User: The target is a DUF1788 domain-containing protein from Lactobacillaceae.

Target sequence: MSELTEKFENLRHRLKVDGLTAHHGLSGEVPYFILDYRPQDELYVRDETNQIVNGGPYGEHQMNIKLFNLFDIMMDTLNEFGYTEIIYQFEKEQGMDFVIEQINNLMATNEENNRFVEYIKSRVNPDEDIIFIEGIGQIFPLVRTHKILNTMTQVIDYMPVVLFYPGKFDNIKLSMFGELNDDNYYRATQIN

Starting minibinder: MIKIKELKTLREVLEAFQKLMNWYRTGGKTEDKEIHELMEEKDFAEVKIELIEALQEVIENSRQ

Modelled complex:
Amino acid sequence: MSELTEKFENLRHRLKVDGLTAHHGLSGEVPYFILDYRPQDELYVRDETNQIVNGGPYGEHQMNIKLFNLFDIMMDTLNEFGYTEIIYQFEKEQGMDFVIEQINNLMATNEENNRFVEYIKSRVNPDEDIIFIEGIGQIFPLVRTHKILNTMTQVIDYMPVVLFYPGKFDNIKLSMFGELNDDNYYRATQIN
Amino acid sequence: MIKIKELKTLREVLEAFQKLMNWYRTGGKTEDKEIHELMEEKDFAEVKIELIEALQEVIENSRQ
Repeated sequence: MSELTEKFENLRHRLKVDGLTAHHGLSGEVPYFILDYRPQDELYVRDETNQIVNGGPYGEHQMNIKLFNLFDIMMDTLNEFGYTEIIYQFEKEQGMDFVIEQINNLMATNEENNRFVEYIKSRVNPDEDIIFIEGIGQIFPLVRTHKILNTMTQVIDYMPVVLFYPGKFDNIKLSMFGELNDDNYYRATQIN
Repeated sequence: MIKIKELKTLREVLEAFQKLMNWYRTGGKTEDKEIHELMEEKDFAEVKIELIEALQEVIENSRQ
């Protein structure tokens, strides 16, 4: 049995037992979860996450999985605001550094209530939903993905969030929290 | 077939990314022949890396 197969068995088990809603009870904060995998296994991960998303609800509280892809959020936002054709024109007239600046301004990536966070919060119910995040590698280098993940897990600290990371757990911790000094670091739970 | 090394603009790279993500999401059940031909020749991780590299080249070329 592969290591990745065991990770998904563990995830399914945790979902079945308590819908990832078991809290430590000390501060009321919900841990967030990281399932890391090798990029070569991406299609296996897609098949497993699709089955899990479609196999709910989970646990005593009947939690539903809401799956979000960061690339899709970025593109949906660009299209919604009429920016898609505009950034192509900006490339021609001012170059890619300007395009990147405008995308990050639109997405408000320096804000706690950035548009990734707003997109997700408007589409979930804290009492009923578990958040799955994918697409972590697909928006680099247009958007600072790990900063967005750090901000999102800091702001959405009241419901379960699972990050599907195509890399090693230690690397995402370093990218999101710097040198392990970030206050959000202690809430991370690796799914093994 | 999509020739990733020939992509020269942000539009071309992002449209290719959208085709890849649609192929990914649908389990390969799209009607897009260009992405099907590409995915017969390369695995998903290779294509994703090549598209990221193509995007980086678009960025570098715009700085010249």

Model: All structures and binding effects described here come from computational prediction, not laboratory measurement.

User: After Tyr24→Leu and Phe44→Tyr, does the binder bind the target more or less avidly?

Model: Less avidly, the prediction suggests. In binder helix 1, Tyr24 lies against target Glu42, Leu43 and Arg46 and hydrogen-bonds to Arg46 and Glu134; the smaller leucine only grazes this patch. In helix 3, Tyr44 keeps the phenylalanine's contacts and adds a hydrogen bond to target Gln138, but binder Lys48 loses its salt bridge to target Glu42. Either substitution could be responsible, and the starting design remains the parent sequence.

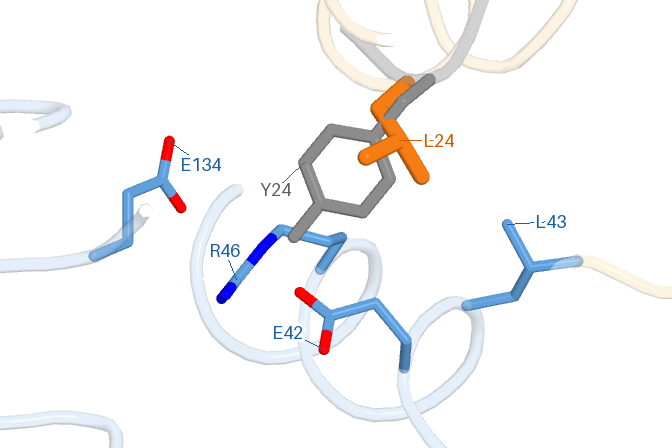
Tyr24→Leu, with the old side chain gray, the new one orange, and target Glu42, Leu43, Arg46 and Glu134 blue. Only one of the repeated predictions is pictured each time, with dashes for its possible hydrogen bonds; the text goes by what most predictions agree on, which may be fewer bonds.

User: Would Leu10→Lys with Ile59→Met be a step backward for this binder?

Model: Yes, predicted binding worsens sharply, and both are dropped. Leu10 in helix 1 nestles among target Ile87, Tyr88, Glu91 and Met96, while Ile59 in helix 3 meets target Met96 and Ile100. The variant cannot be placed reliably. A charge in this largely nonpolar patch is a plausible cause, though the methionine may contribute.

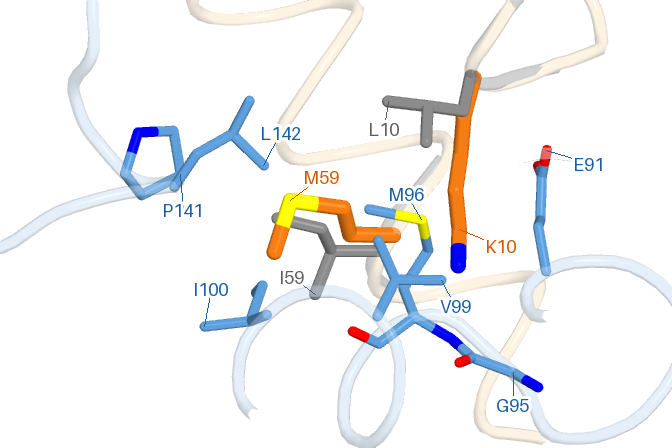
Leu10→Lys and Ile59→Met overlaid on the parent's pose, near target Glu91, Met96 and Ile100.

User: Estimate whether Ser62→Pro improves, impairs, or maintains binding.

Model: It is predicted to impair binding, so serine stays. Late in helix 3, Ser62 touches target Gly95 and Met96 and hydrogen-bonds to the Met96 backbone. Proline retains only the packing against Met96. The binder also shifts, and its Leu10 leaves target Ile87, Tyr88 and Glu91. Losing the hydroxyl and straining the helix may both matter.

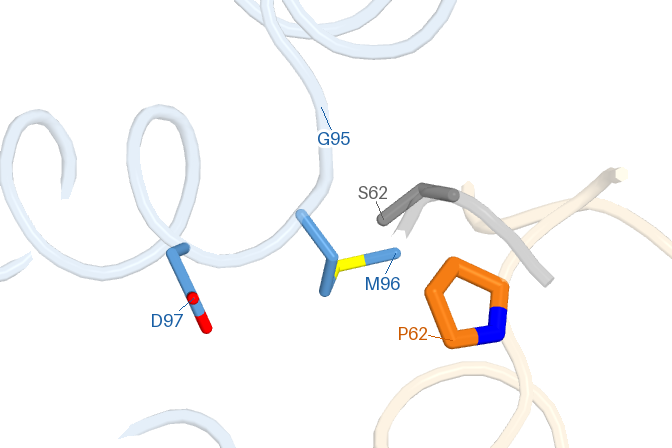
Ser62→Pro beside target Gly95, Met96 and Asp97.

User: True or false: relative to the parent sequence, Arg25→Lys would favor binding.

Model: False; predicted binding is essentially unaffected. Both side chains form a salt bridge from helix 1 to target Asp72, suggesting that either positive group serves. The parent sequence keeps arginine.

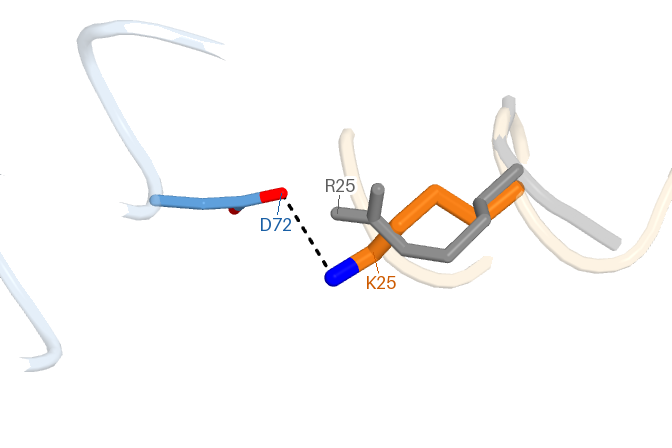
Arg25→Lys beside target Asp72.

User: After Arg63→Met, does the binder hold the target more or less avidly?

Model: Far less avidly, by prediction. Arg63, at the end of helix 3, forms a salt bridge with target Asp97. Methionine still touches that aspartate but cannot pair with its charge, a loss that new packing elsewhere apparently fails to offset. Arginine stays.

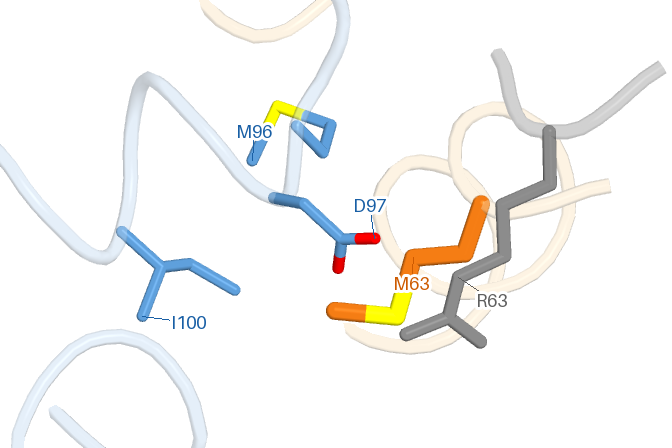
Arg63→Met near target Met96, Asp97 and Ile100.

User: Would Phe44→Glu be a step backward?

Model: Yes, a large one in the prediction, and it is discarded. The binder's Phe44 ring rests against target Glu42 and Leu43. No dependable arrangement emerges for the variant, but glutamate would plausibly uncover the leucine and repel the target's own glutamate.

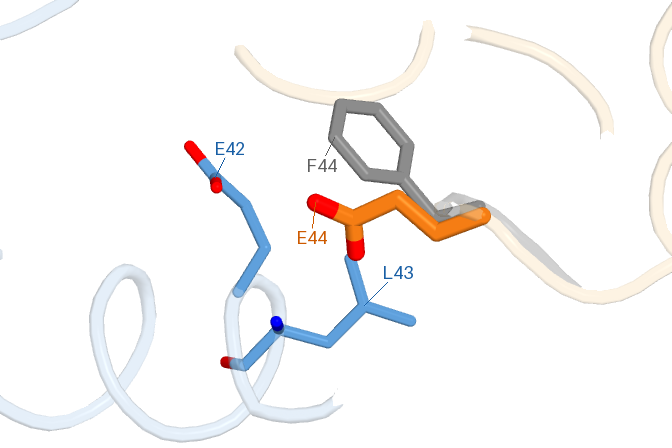
Phe44→Glu overlaid on the parent's pose, beside target Glu42 and Leu43.

User: Estimate whether Arg11→His improves, impairs, or maintains binding.

Model: It is expected to impair binding severely, so arginine remains. Arg11 in helix 1 forms a salt bridge with target Glu85 and leans on target Tyr88. Histidine is shorter, more rigid and mostly neutral, but the variant's placement is too uncertain to show which difference matters.

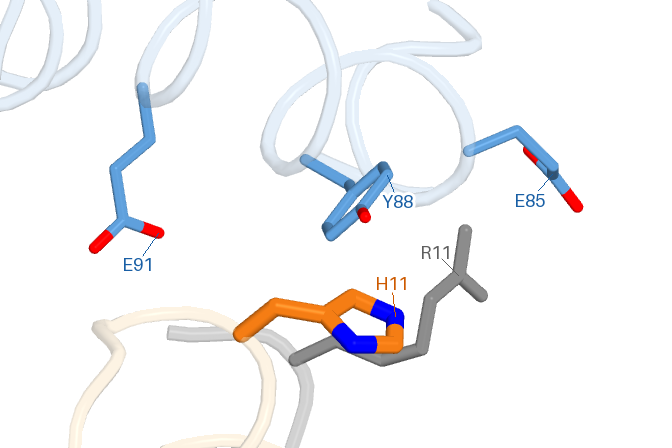
Arg11→His near target Glu85, Tyr88 and Glu91.

User: True or false: Lys8→Leu with Phe17→Tyr would favor binding.

Model: False; computed binding is about the same, and neither is kept. Binder position 8, in a loop, only brushes target Glu91 with either residue. At position 17 in helix 1, both rings meet target Phe71, so the added hydroxyl seems to offer little.

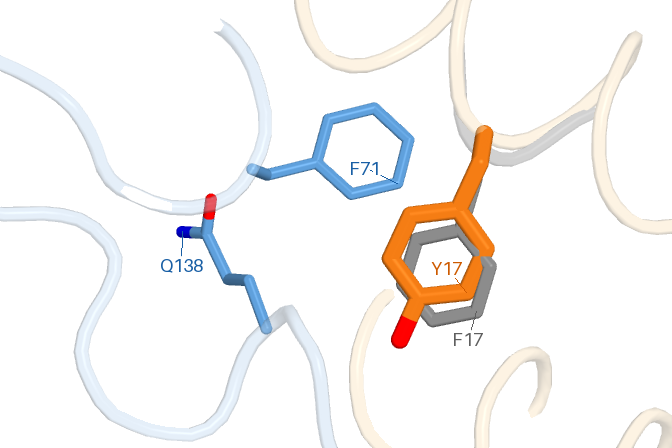
Phe17→Tyr beside target Phe71 and Gln138.

User: After Lys48→Tyr, does the binder bind more or less avidly?

Model: More avidly, according to the prediction. Lys48 in helix 3 forms a salt bridge with target Glu42 and touches target Gln138. Tyrosine gives up the charge pair and lies against both, so its broad ring may fit this surface better. Helix 1 also adjusts: binder Leu14 gains target Phe71 and Met75, while binder Leu10 trades target Ile87 and Glu91 for Leu142. The benefit may therefore be partly indirect. Tyr48 joins the parent sequence.

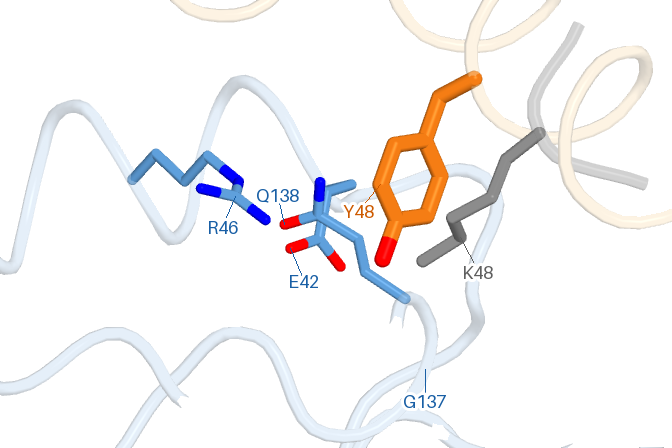
Lys48→Tyr among target Glu42, Arg46, Gly137 and Gln138.

User: Would Gln18→Val be a step backward from this new parent sequence?

Model: No, the prediction is more like standing still. Both residues reach target Phe71 from helix 1, which suggests that this contact does not need the amide. Glutamine is retained.

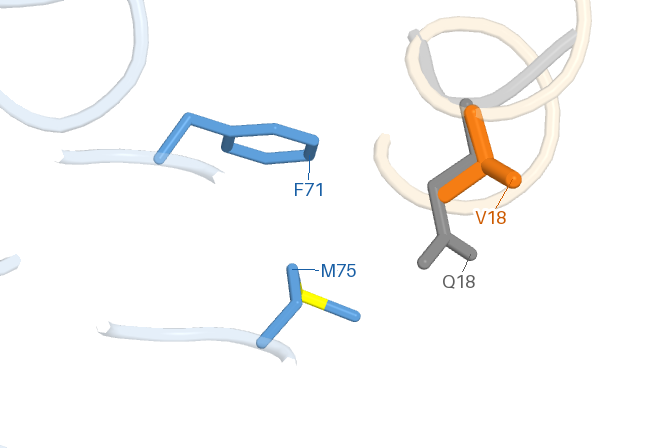
Gln18→Val beside target Phe71 and Met75.

User: Estimate whether Val58→Ser improves, impairs, or maintains binding.

Model: It likely impairs binding, as modelled. Val58 in helix 3 presses against target Met96, which the small, polar serine hardly reaches. Binder Ser62 also loses its hydrogen bond to that methionine's backbone. Valine's nonpolar bulk probably helps seat this end of the helix, and it stays.

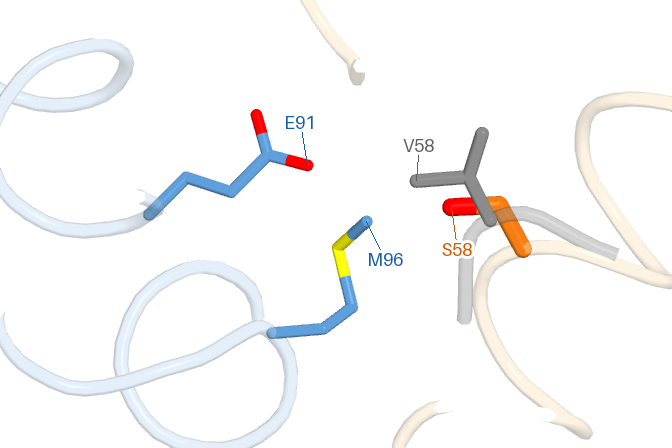
Val58→Ser near target Glu91 and Met96.

User: True or false: relative to the parent sequence, Arg11→Glu would favor binding.

Model: False; predicted binding barely moves, and arginine is kept. Glutamate still leans on target Tyr88 but replaces the salt bridge with a like charge near target Glu85. The bridge thus appears dispensable, at least in this parent sequence. Histidine's earlier setback may instead reflect shape, though the contacts do not settle it.

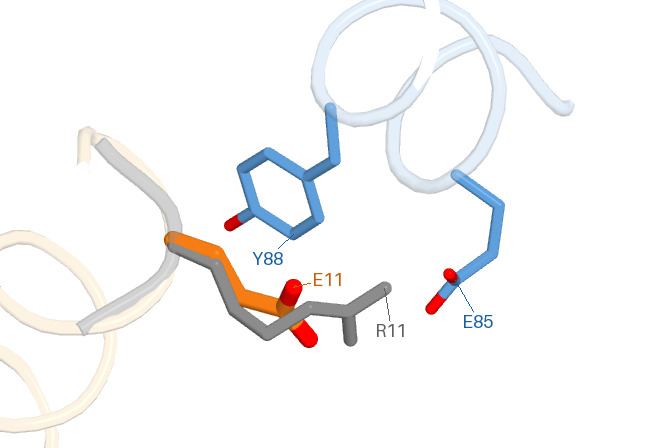
Arg11→Glu beside target Glu85 and Tyr88.

User: After Lys8→Ile and Leu14→Ile, is binding more or less avid?

Model: Apparently neither; modelled binding looks unchanged. The binder's loop residue 8 again only skims target Glu91. At position 14 in helix 1, isoleucine covers target Phe71 and Met75 as leucine does, consistent with their similar size and chemistry. Neither is carried forward.

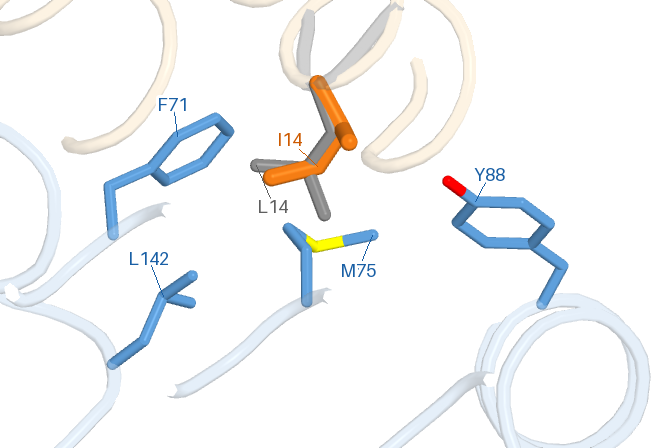
Leu14→Ile among target Phe71, Met75, Tyr88 and Leu142.

User: Would Phe17→Met with Met21→Gln be a step backward?

Model: No, a predicted step forward, and both enter the parent sequence. In helix 1, Met17 keeps the phenylalanine's contact with target Phe71 but not Gln138. Met21 simply rests on target Arg46, whereas Gln21 hydrogen-bonds to target Arg46, Asn69, Asp72 and Gln138 and touches Phe71. An amide both donates and accepts hydrogen bonds, which plausibly suits this polar cluster, but the round does not separate the two substitutions.

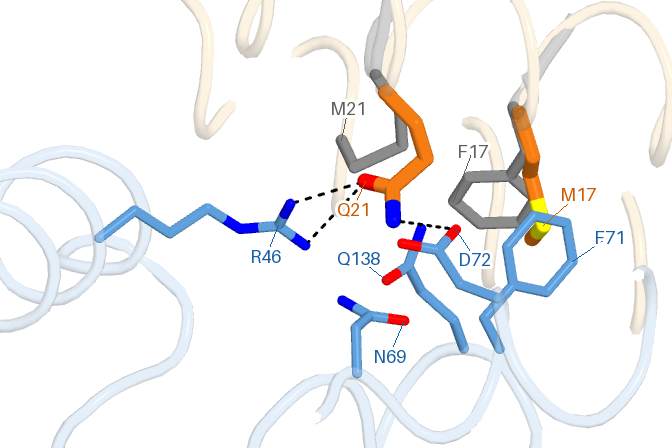
Met21→Gln and Phe17→Met among target Arg46, Asn69, Phe71, Asp72 and Gln138.

User: Estimate whether Leu10→Met improves, impairs, or maintains binding.

Model: It is predicted to maintain binding. Methionine preserves leucine's contacts with target Tyr88 and Met96 and the backbone hydrogen bond to Glu91, and also reaches target Ile87 and Val99. The extra contacts bring no clear gain, perhaps because leucine already fills the patch adequately. Leucine stays.

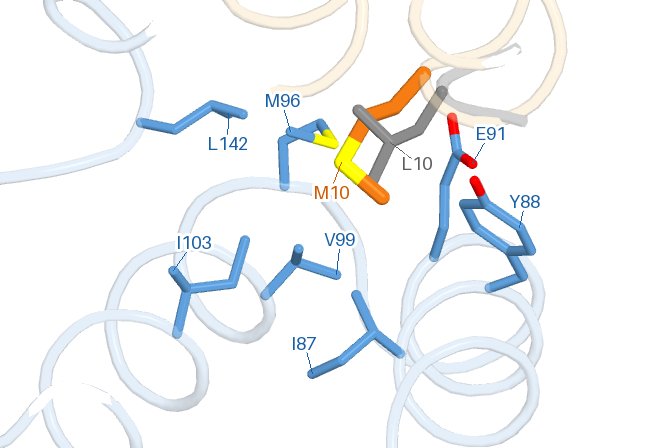
Leu10→Met among target Ile87, Tyr88, Glu91, Met96 and Val99.

User: True or false: Leu14→Arg with Leu55→Ile would favor binding.

Model: False; the pair strongly disfavors predicted binding and is dropped. Arg14 keeps target Met75 but exchanges Phe71 for Tyr88, and binder Gln21 loses its hold on target Asn69 and Phe71. In helix 3, Ile55 meets target Pro141 and Leu142 just as leucine does. A charge on the nonpolar surface is the likelier culprit, although neither change is tested alone.

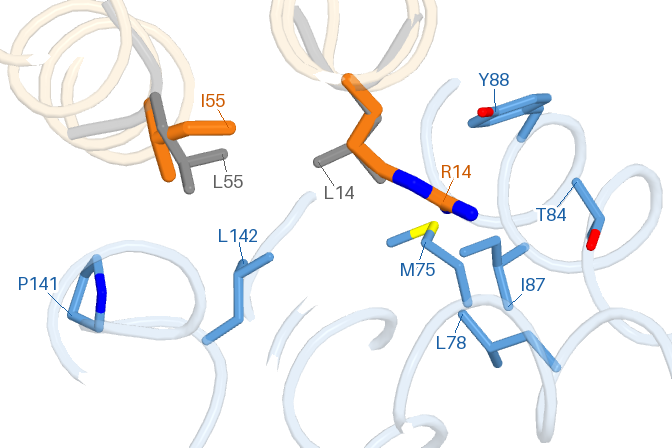
Leu14→Arg and Leu55→Ile near target Met75, Tyr88, Pro141 and Leu142.

User: After Val58→Pro, does the binder bind more or less avidly?

Model: Less avidly, the prediction indicates, so valine remains. As with serine here, contact with target Met96 fades and binder Ser62 loses its hydrogen bond to the target backbone. Proline may also distort the helix, but the shared losses point to valine's packing.

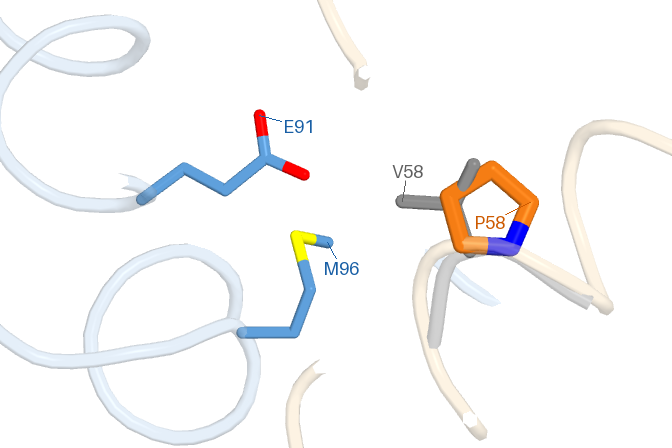
Val58→Pro near target Glu91 and Met96.

User: Would Gln21→Glu with Tyr24→Ile be a step backward?

Model: No, computed binding roughly stands still, and neither is adopted. Glu21 keeps hydrogen bonds to target Asn69 and Gln138 and forms a salt bridge with Arg46, but sits near the target's negative Asp72. Ile24 touches target Arg46 while giving up tyrosine's packing against Leu43 and hydrogen bonds to Arg46, Asp47 and Asn50. Gains and losses may cancel.

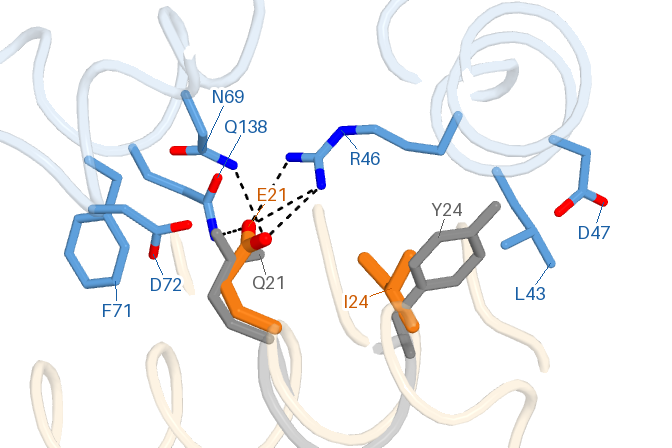
Gln21→Glu and Tyr24→Ile near target Leu43, Arg46, Asp47, Asn69, Asp72 and Gln138.

User: Which design is best overall?

Model: The one carrying Phe17→Met, Met21→Gln and Lys48→Tyr, which has a confidently modelled interface and is predicted to bind far better than the start.

Final sequence: MIKIKELKTLREVLEAMQKLQNWYRTGGKTEDKEIHELMEEKDFAEVYIELIEALQEVIENSRQ

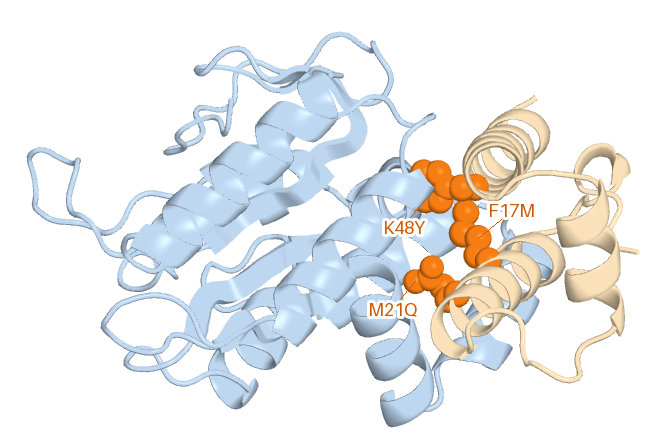
The final complex, with the target pale blue, the binder pale orange, and side chains that differ from the start as orange spheres.

User: What does this target want from a binder?

Model: The predictions favor nonpolar side chains from helices 1 and 3 over the target's hydrophobic surfaces: leucine or methionine at binder position 10 against target Tyr88 and Met96, leucine or isoleucine at 14 against target Phe71 and Met75, and Phe44 against target Leu43. Binder Leu55 covers target Pro141 and Leu142, while binder Val58 and Ile59 meet target Met96. At binder position 48, tyrosine is preferred to lysine.

Among polar contacts, they favor binder Gln21, introduced together with Met17, facing target Arg46, Asn69, Asp72 and Gln138. They also favor binder Ser62 bonded to the target backbone and binder Arg63 paired with target Asp97. Binder positions 8, 18 and 25 tolerate the changes tried, and the salt bridge from position 11 appears optional.

In the binder, the predictions argue against glutamate at 44, histidine at 11, methionine at 63, serine at 58, and proline at 58 or 62. Positive charges at 10 and 14 also look risky, though that evidence comes only from paired substitutions.